# Reviewing a minibinder against a bacterial antidote protein

The target was a bacterial protein annotated as a putative addiction module antidote, and the sequence used may be a single domain of it. The site combined its N-terminal strand with a neighboring surface of helices and loops.

Target sequence: MTLETMPFDIAEHLNTPEEIREFLQEVAATGDESDFIHALSTAARAKGMTEIAKKVGVTRSSLYRSLAKSGNPRFSTIYKVTKALGVKLVVV

Starting minibinder, 67 residues: GSYAEIYVPKGDVAIEYKGKFYYLDKDDPETGVEALKKSNETELLKALLKVKKLPQKARDAVEKALQ

Backbone model:
């Protein structure tokens, strides 16, 4: 059995707040709830998990786990992550 | 083939594999490596050694676990 790994992490290519915002907007427009939660994980890694976890008030380990595919984050966690990223959730 | 997502953000290692999540802290990777060993994830430990960005401290812990 050969274990394959991801050679490309989108987070490594999100280098500005605008790039992070545009990424999240695209996923929100085209994906489902799970896709958006995963995109928040990618954005948090791009910004820096230490900073985001500190702003959210959790450990890095806890935040990684919450935003993982196997995670089921509370909406309060999702909201705090968006706020820590400097991204606003709006209804239009 | 099996597929693992391995991320190395700022020296941490986050791993998603078969619906499970593993984490190697940049300052204490041994704890997460022990979890991988206890879960019998030998192939995942070997795959970690192929990750070019794997921090040396995590690499040392993984190599020790595979001895």
């Amino acid at each position: 059995m050969t274990l394959e790994t991801m050679p490309f992490d989108i987070a490594e290519h999100l280098n500005t707040p605008e790039e992070i915002r545009e990424f999240l907007q695209e996923v929100a427009a085209t994906g489902d709830e799970s896709d958006f939660i995963h995109a928040l994980s990618t954005a948090a890694r791009a910004k820096g998990m230490t900073e985001i976890a500190k702003k959210v008030g959790v450990t890095r380990s806890s935040l990684y786990r919450s935003l993982a595919k196997s995670g089921n984050p509370r909406f309060s966690t999702i909201y705090k992550v968006t706020k820590a990223l400097g991204v606003k959730l709006v209804v239009v | 083939g099996s597929y693992a997502e391995i991320y190395v953000p700022k020296g941490d290692v986050a791993i998603e594999y078969k619906g499970k999540f593993y984490y190697l802290d940049k300052d204490d990777p041994e704890t997460g490596v022990e979890a991988l060993k206890k879960s019998n994830e030998t192939e995942l430990l070997k795959a970690l050694l192929k990750v070019k960005k794997l921090p040396q401290k995590a690499r040392d812990a993984v190599e020790k676990a595979l001895q």

Structures and outcomes were all computed, not measured, with each mutation's effect inferred from how a structure prediction model scored the interface. Every candidate was made from, and compared with, the best design so far, called the template. Target residues are always marked as such, and all others belong to the binder.

At the start, the binder's first strand paired with the target's N-terminal strand, while its second helix rested on target L3. Its second and third strands lay across the stretch from target R60 to K69.

## The second helix and the loops

Candidate 1 carried A47L, in the second helix, and was a poorer predicted binder than the starting design. A47 had rested against target L3. Leucine offers more hydrophobic surface but needs more room, and because this variant could not be placed reliably on the target, no contacts explained the loss.

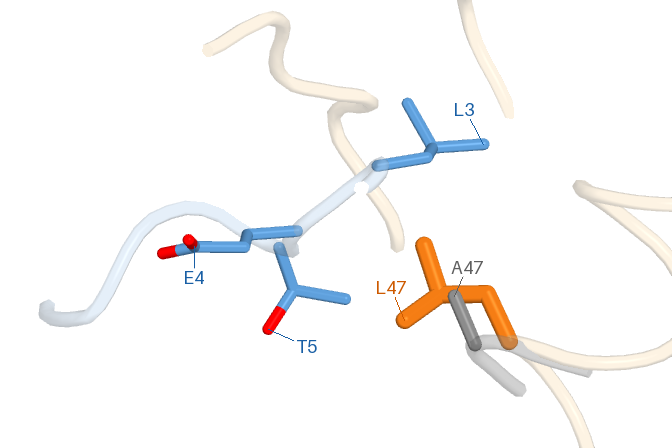
A47L beside target L3, E4 and T5, with the old side chain in gray, the new one in orange and target residues in blue. The close-ups each come from a single predicted structure, whose polar contacts are dashed; the description keeps to bonds found in a majority of the models.

With K26R, in the loop after the third strand, computed binding went up sharply, and candidate 2 became the template. K26 had sat near target R60, one positive charge beside another. R26 was still close to that charge but also packed against the residue. The flat guanidinium groups of two arginines can stack despite their charges, which may account for the gain.

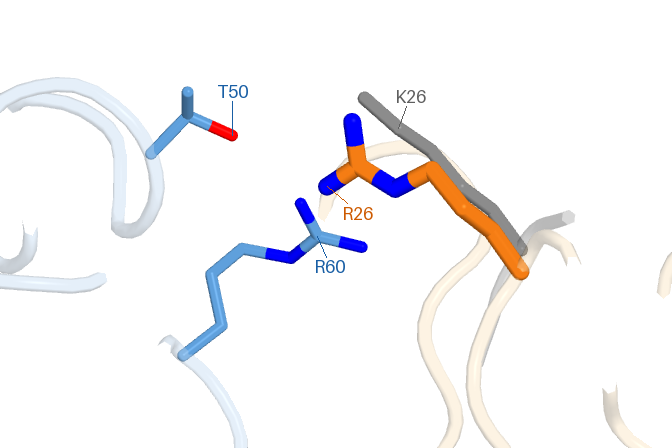
K26R with target T50 and R60.

Candidate 3 combined P9N, K10E and Y17F and was expected to enhance affinity. At the end of the first strand, P9 had leaned on target R45 and Y64. N9 stayed against target R45 and hydrogen bonded to the backbone of target R45 and M49. In the next loop, K10 had lacked a steady partner, whereas E10 lay against target G48 and bonded to the backbone of target M49 and T50 and to that threonine's side chain. F17, in the second strand, covered target L3 as the tyrosine had.

Elsewhere, R26 gained a hydrogen bond to target T50 and D12 lost its hold on target Y64. The new polar network was the likeliest source of the gain, although no mutation was isolated. All three were carried forward.

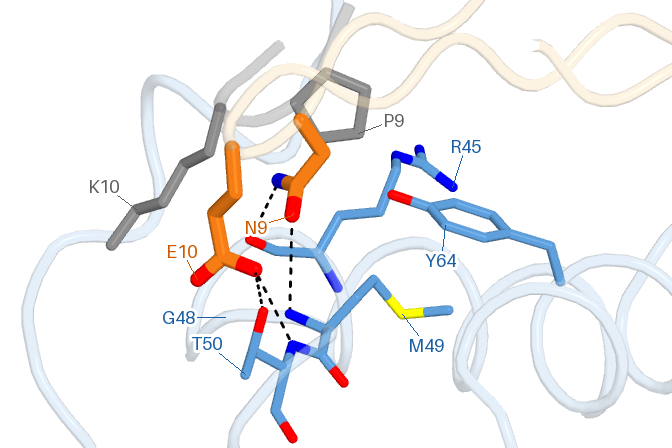
P9N and K10E among target R45, G48, M49, T50 and Y64.

Y3F, E10D and R26F together made candidate 4 a far poorer predicted binder. F3, in the first strand, kept the packing on target E4, T5 and M6. The shorter D10 still bonded to target T50 but no longer reached target G48 or M49, and F26 gave up both target T50 and R60. The lost contacts pointed toward the two loop mutations.

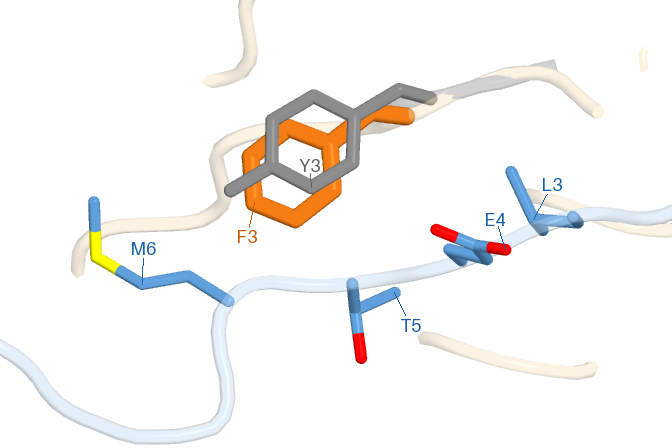
Y3F alongside target L3, E4, T5 and M6.

## The sheet and the helix beside it

Candidate 5 paired Y3F with K53R, and computed binding was essentially unchanged, so the template stayed. F3 again lay along target E4 to M6, and the loop residue R53 preserved the lysine's salt bridge to target E12. Unless their effects cancelled, both conservative swaps were tolerated, which further implicated the loop mutations in candidate 4.

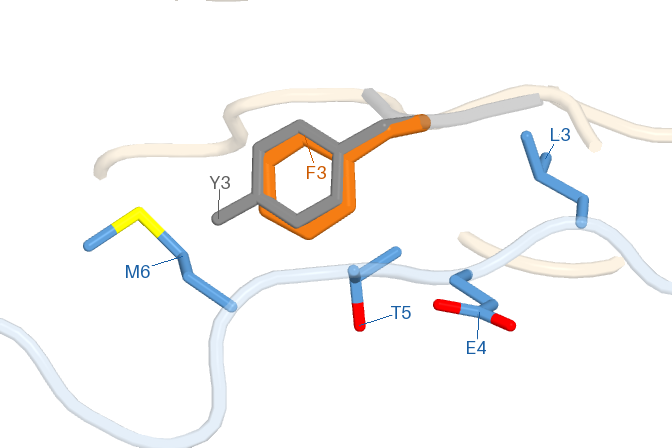
Y3F and the target stretch from L3 to M6.

Candidate 6, with Y3H, E5Q and E16I, was far inferior by the score. H3 touched target E4 but not target T5 or M6. Neutral Q5 remained against target K69 without the salt bridge. In the second strand, E16 had hydrogen bonded to target K69 and S70, while I16 merely touched target A68. A new bond from Y7 to target H38 did not make up the difference. Stripping both acids from around the target's lysine was a plausible cause, though the histidine may have contributed.

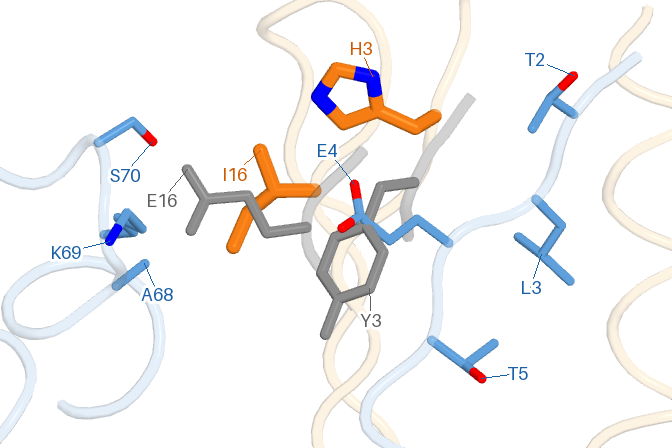
Y3H and E16I with target T2 to T5 and target A68 to S70.

In candidate 7, Y23R and E43D were expected to reduce affinity greatly. Y23, in the third strand, had bonded to target R60 and covered target S61 and Y64, while E43 in the second helix only grazed target M1 and L3. The variant had no dependable binding pose. An added arginine near target R60 and R65 might have been repelled, but there were no contacts to confirm this.

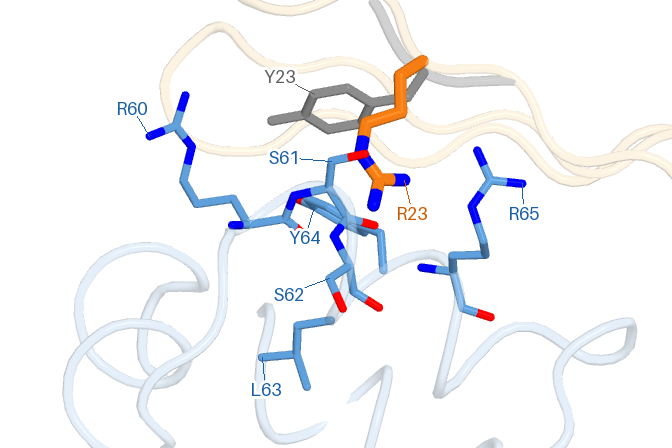
Y23R, laid onto the template's pose, with target R60 through R65.

Computed binding went down steeply when candidate 8 introduced the pair E5L and E43M. L5 could not form the salt bridge and scarcely reached target K69. M43 made fuller contact with target L3, but Y3 slipped off target T5 and M6, and Y7 off target M6. As in candidate 6, a large loss accompanied removal of the charge at position 5.

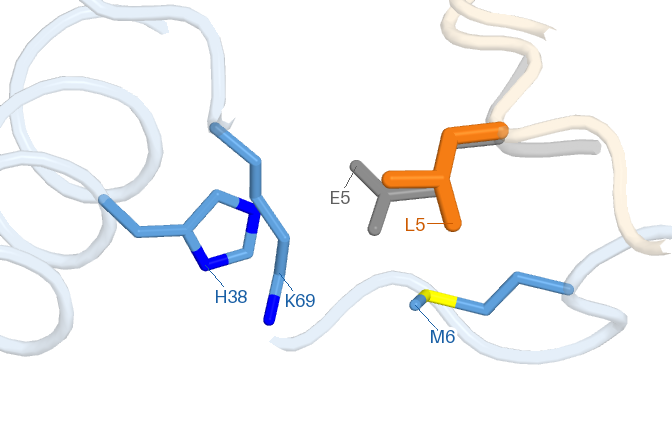
E5L with target M6, H38 and K69.

Candidate 9 joined Y23L to A47L and was a better predicted binder, so both entered the template. L23 gave up the bond to target R60 but still covered target S61 and Y64, and L47 reached target T5 as well as L3. The backbone of A4 gained a bond to target T5, and D12 recovered its packing and hydrogen bond with target Y64.

A47L alone had been unfavorable in the starting design. Either its effect depended on the surrounding sequence or Y23L outweighed its cost, and the candidates did not distinguish the two.

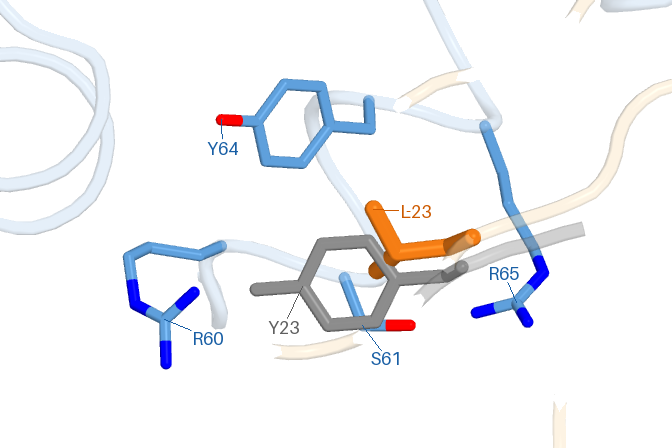
Y23L facing target R60, S61, Y64 and R65.

## Around target R60 and the N-terminal strand

Candidate 10 changed only R26Y and was expected to hurt binding badly. Y26 still packed against target R60 and removed the pairing of like charges, but the hydrogen bond to target T50 disappeared, along with some first-strand contacts to target T5 and M6. With lysine, phenylalanine and tyrosine for comparison, arginine's advantage seemed to be its ability to pack and hydrogen bond at once.

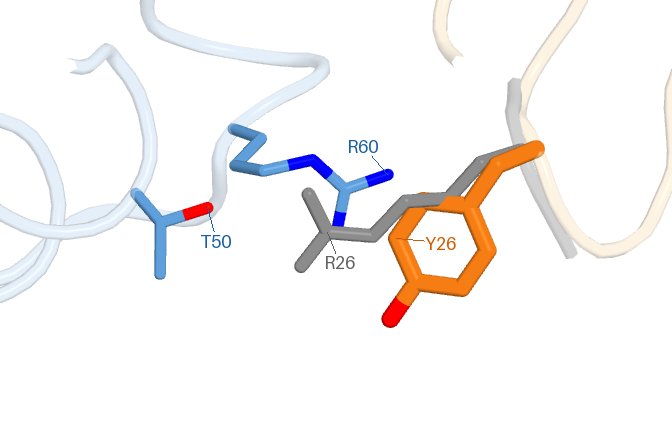
R26Y next to target T50 and R60.

E43S, in the second helix, left candidate 11 inferior by the score. Both glutamate and serine only brushed target L3, so direct contacts did not explain the result. Serine favors helices less than glutamate does, and an indirect effect would fit the loss of hydrogen bonds from Y3 to target M6 and from A4 to target T5.

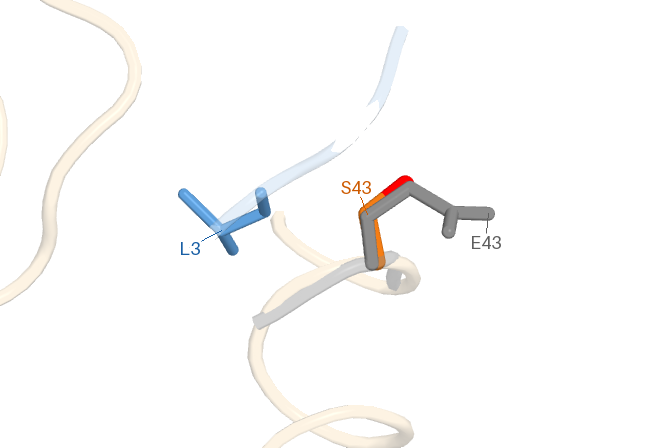
E43S near target L3.

Candidate 12 placed D12I in the second strand, and computed binding went down by a wide margin. D12 had formed a salt bridge with target R60 and a hydrogen bond with target Y64. Isoleucine touched both residues but could make neither interaction, and the first strand's contacts rearranged. Hydrophobic contact was apparently no substitute for a carboxylate here.

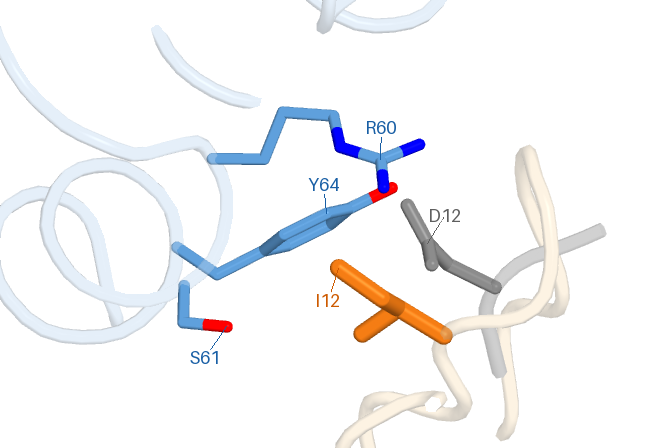
D12I with target R60, S61 and Y64.

The I6V and L44K mutations of candidate 13 were expected to reduce affinity substantially. V6 kept the first strand's contact with target T5. In the second helix, L44 had packed against target L3, whereas K44 only skimmed target M1 and L3, and the backbone pairing of S2 with target E4 was lost. A charge in this hydrophobic patch was the likelier problem, although the valine was not tested separately.

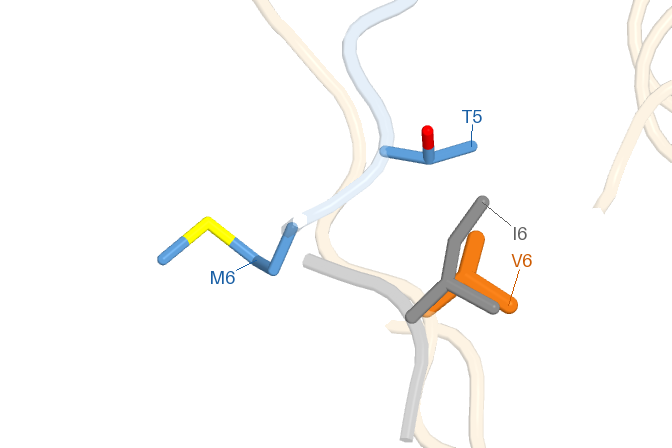
I6V beside target T5 and M6.

## The target's helical face and flanking loops

Candidate 14, bearing N9D and F21T, was a much poorer predicted binder. D9 bonded to target Y64 but not to the backbone of target R45 and M49, consistent with aspartate lacking asparagine's hydrogen bond donor. In the third strand, F21 had spanned target Y64, R65 and A68, while the small T21 reached only target R65. Either loss could have been responsible.

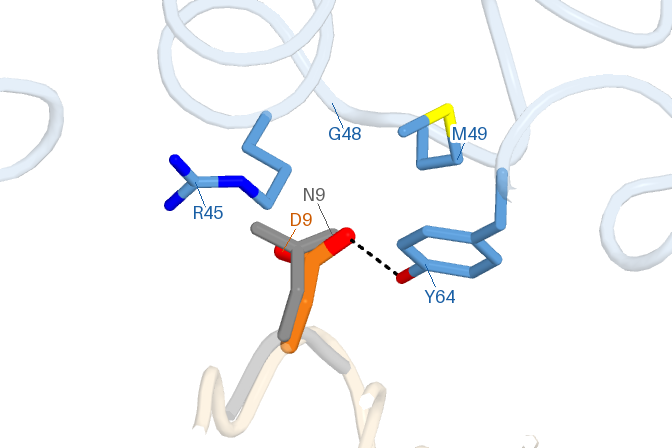
N9D among target R45, G48, M49 and Y64.

E5K with L23Q made candidate 15 markedly inferior by the score. K5 replaced the salt bridge to target K69 with a meeting of positive charges. Q23 kept the leucine's contacts and added a hydrogen bond to target S61, yet the binder shifted, and Y3 and N9 lost some of their contacts. The charge reversal was the more obvious suspect, in line with the other candidates that replaced E5.

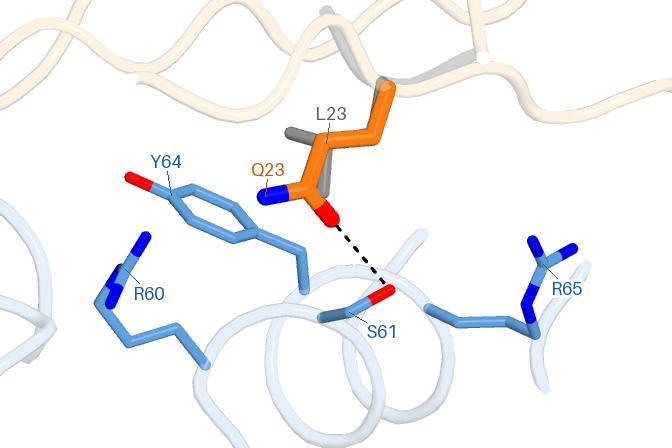
L23Q opposite target R60, S61, Y64 and R65.

Candidate 16 had the single mutation E16P, which was expected to hurt severely. E16 had lain against target A68 and K69 and bonded to that lysine's backbone, while P16 made no lasting contact. Proline also lacks the backbone NH used in sheet pairing, so it may have disturbed the second strand as well.

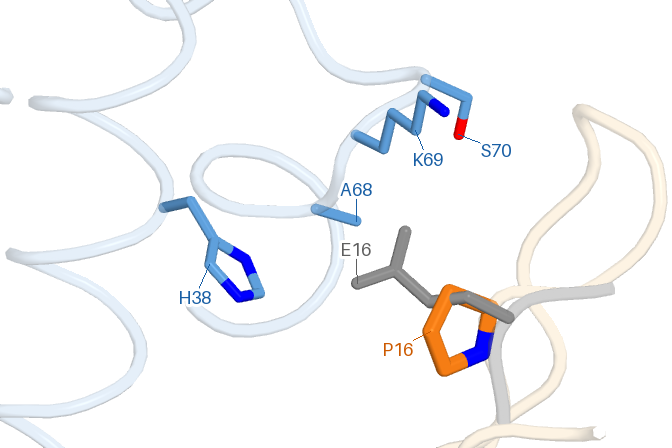
E16P with target H38, A68, K69 and S70.

After D25Y, in the loop following the third strand, computed binding for candidate 17 went down sharply. Y25 packed against and bonded to target S61, but the salt bridge from D25 to target R60 was gone, as was that from nearby D27. Together with D12I, this suggested that target R60 was best met by a cluster of acids, which may also have made R26 tolerable beside it.

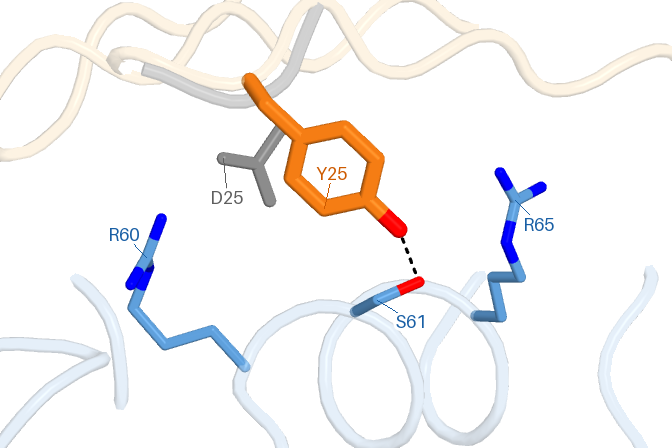
D25Y near target R60, S61 and R65.

Candidate 18 introduced N9R and E10F and was a far poorer predicted binder. R9 bonded to the backbone of target R45 and A46, abandoning target M49 and Y64. F10 still lay on target G48 but could not bond to target M49 or T50. The larger side chains appeared to dismantle much of the network that arose in candidate 3.

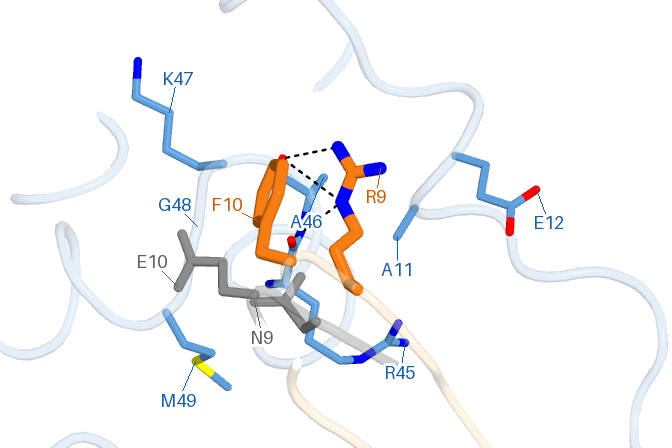
N9R and E10F with target A11, E12 and R45 through M49.

## The whole interface

The best design was candidate 9, which carried P9N, K10E, Y17F, Y23L, K26R and A47L. It was a far better predicted binder than the start, and its interface was modelled with confidence.

Final sequence: GSYAEIYVNEGDVAIEFKGKFYLLDRDDPETGVEALKKSNETELLKLLLKVKKLPQKARDAVEKALQ

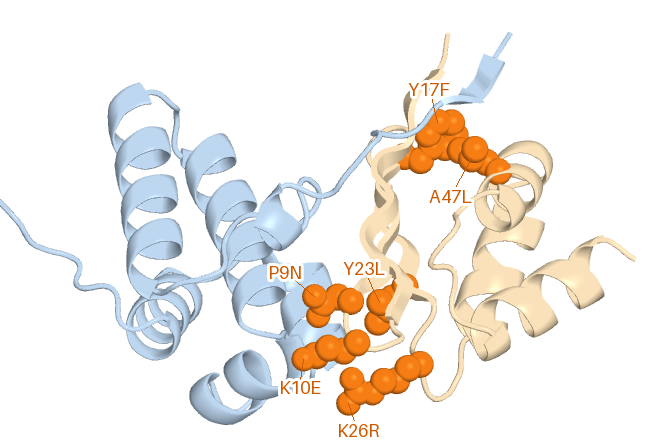
The final complex, with the target in pale blue, the binder in pale orange and side chains that differ from the start as orange spheres.

The predictions favored acids facing the target's basic residues: D12 and D25 at target R60, supported by D27, and E5 and E16 at target K69. They also favored arginine at position 26, between target R60 and T50. Single mutations supported positions 12, 16, 25 and 26, although the test at 16 used proline. The case for E5 rested on combined mutations, as did that for an amide at 9 and a long acid at 10 to bond with the backbone around target R45 to T50.

Around these polar anchors, the predictions favored a first strand paired with the target's N terminus, hydrophobic side chains at 17, 44 and 47 around target L3, and phenylalanine at 21 with leucine at 23 over target Y64. Leucine at 47 was favored only in combination, and positions 3 and 53 appeared to accept conservative swaps. The changes to avoid were hydrophobic or aromatic replacements for the polar anchors, proline in the second strand, serine at 43 and, less certainly, positive charge at 5, 23 or 44.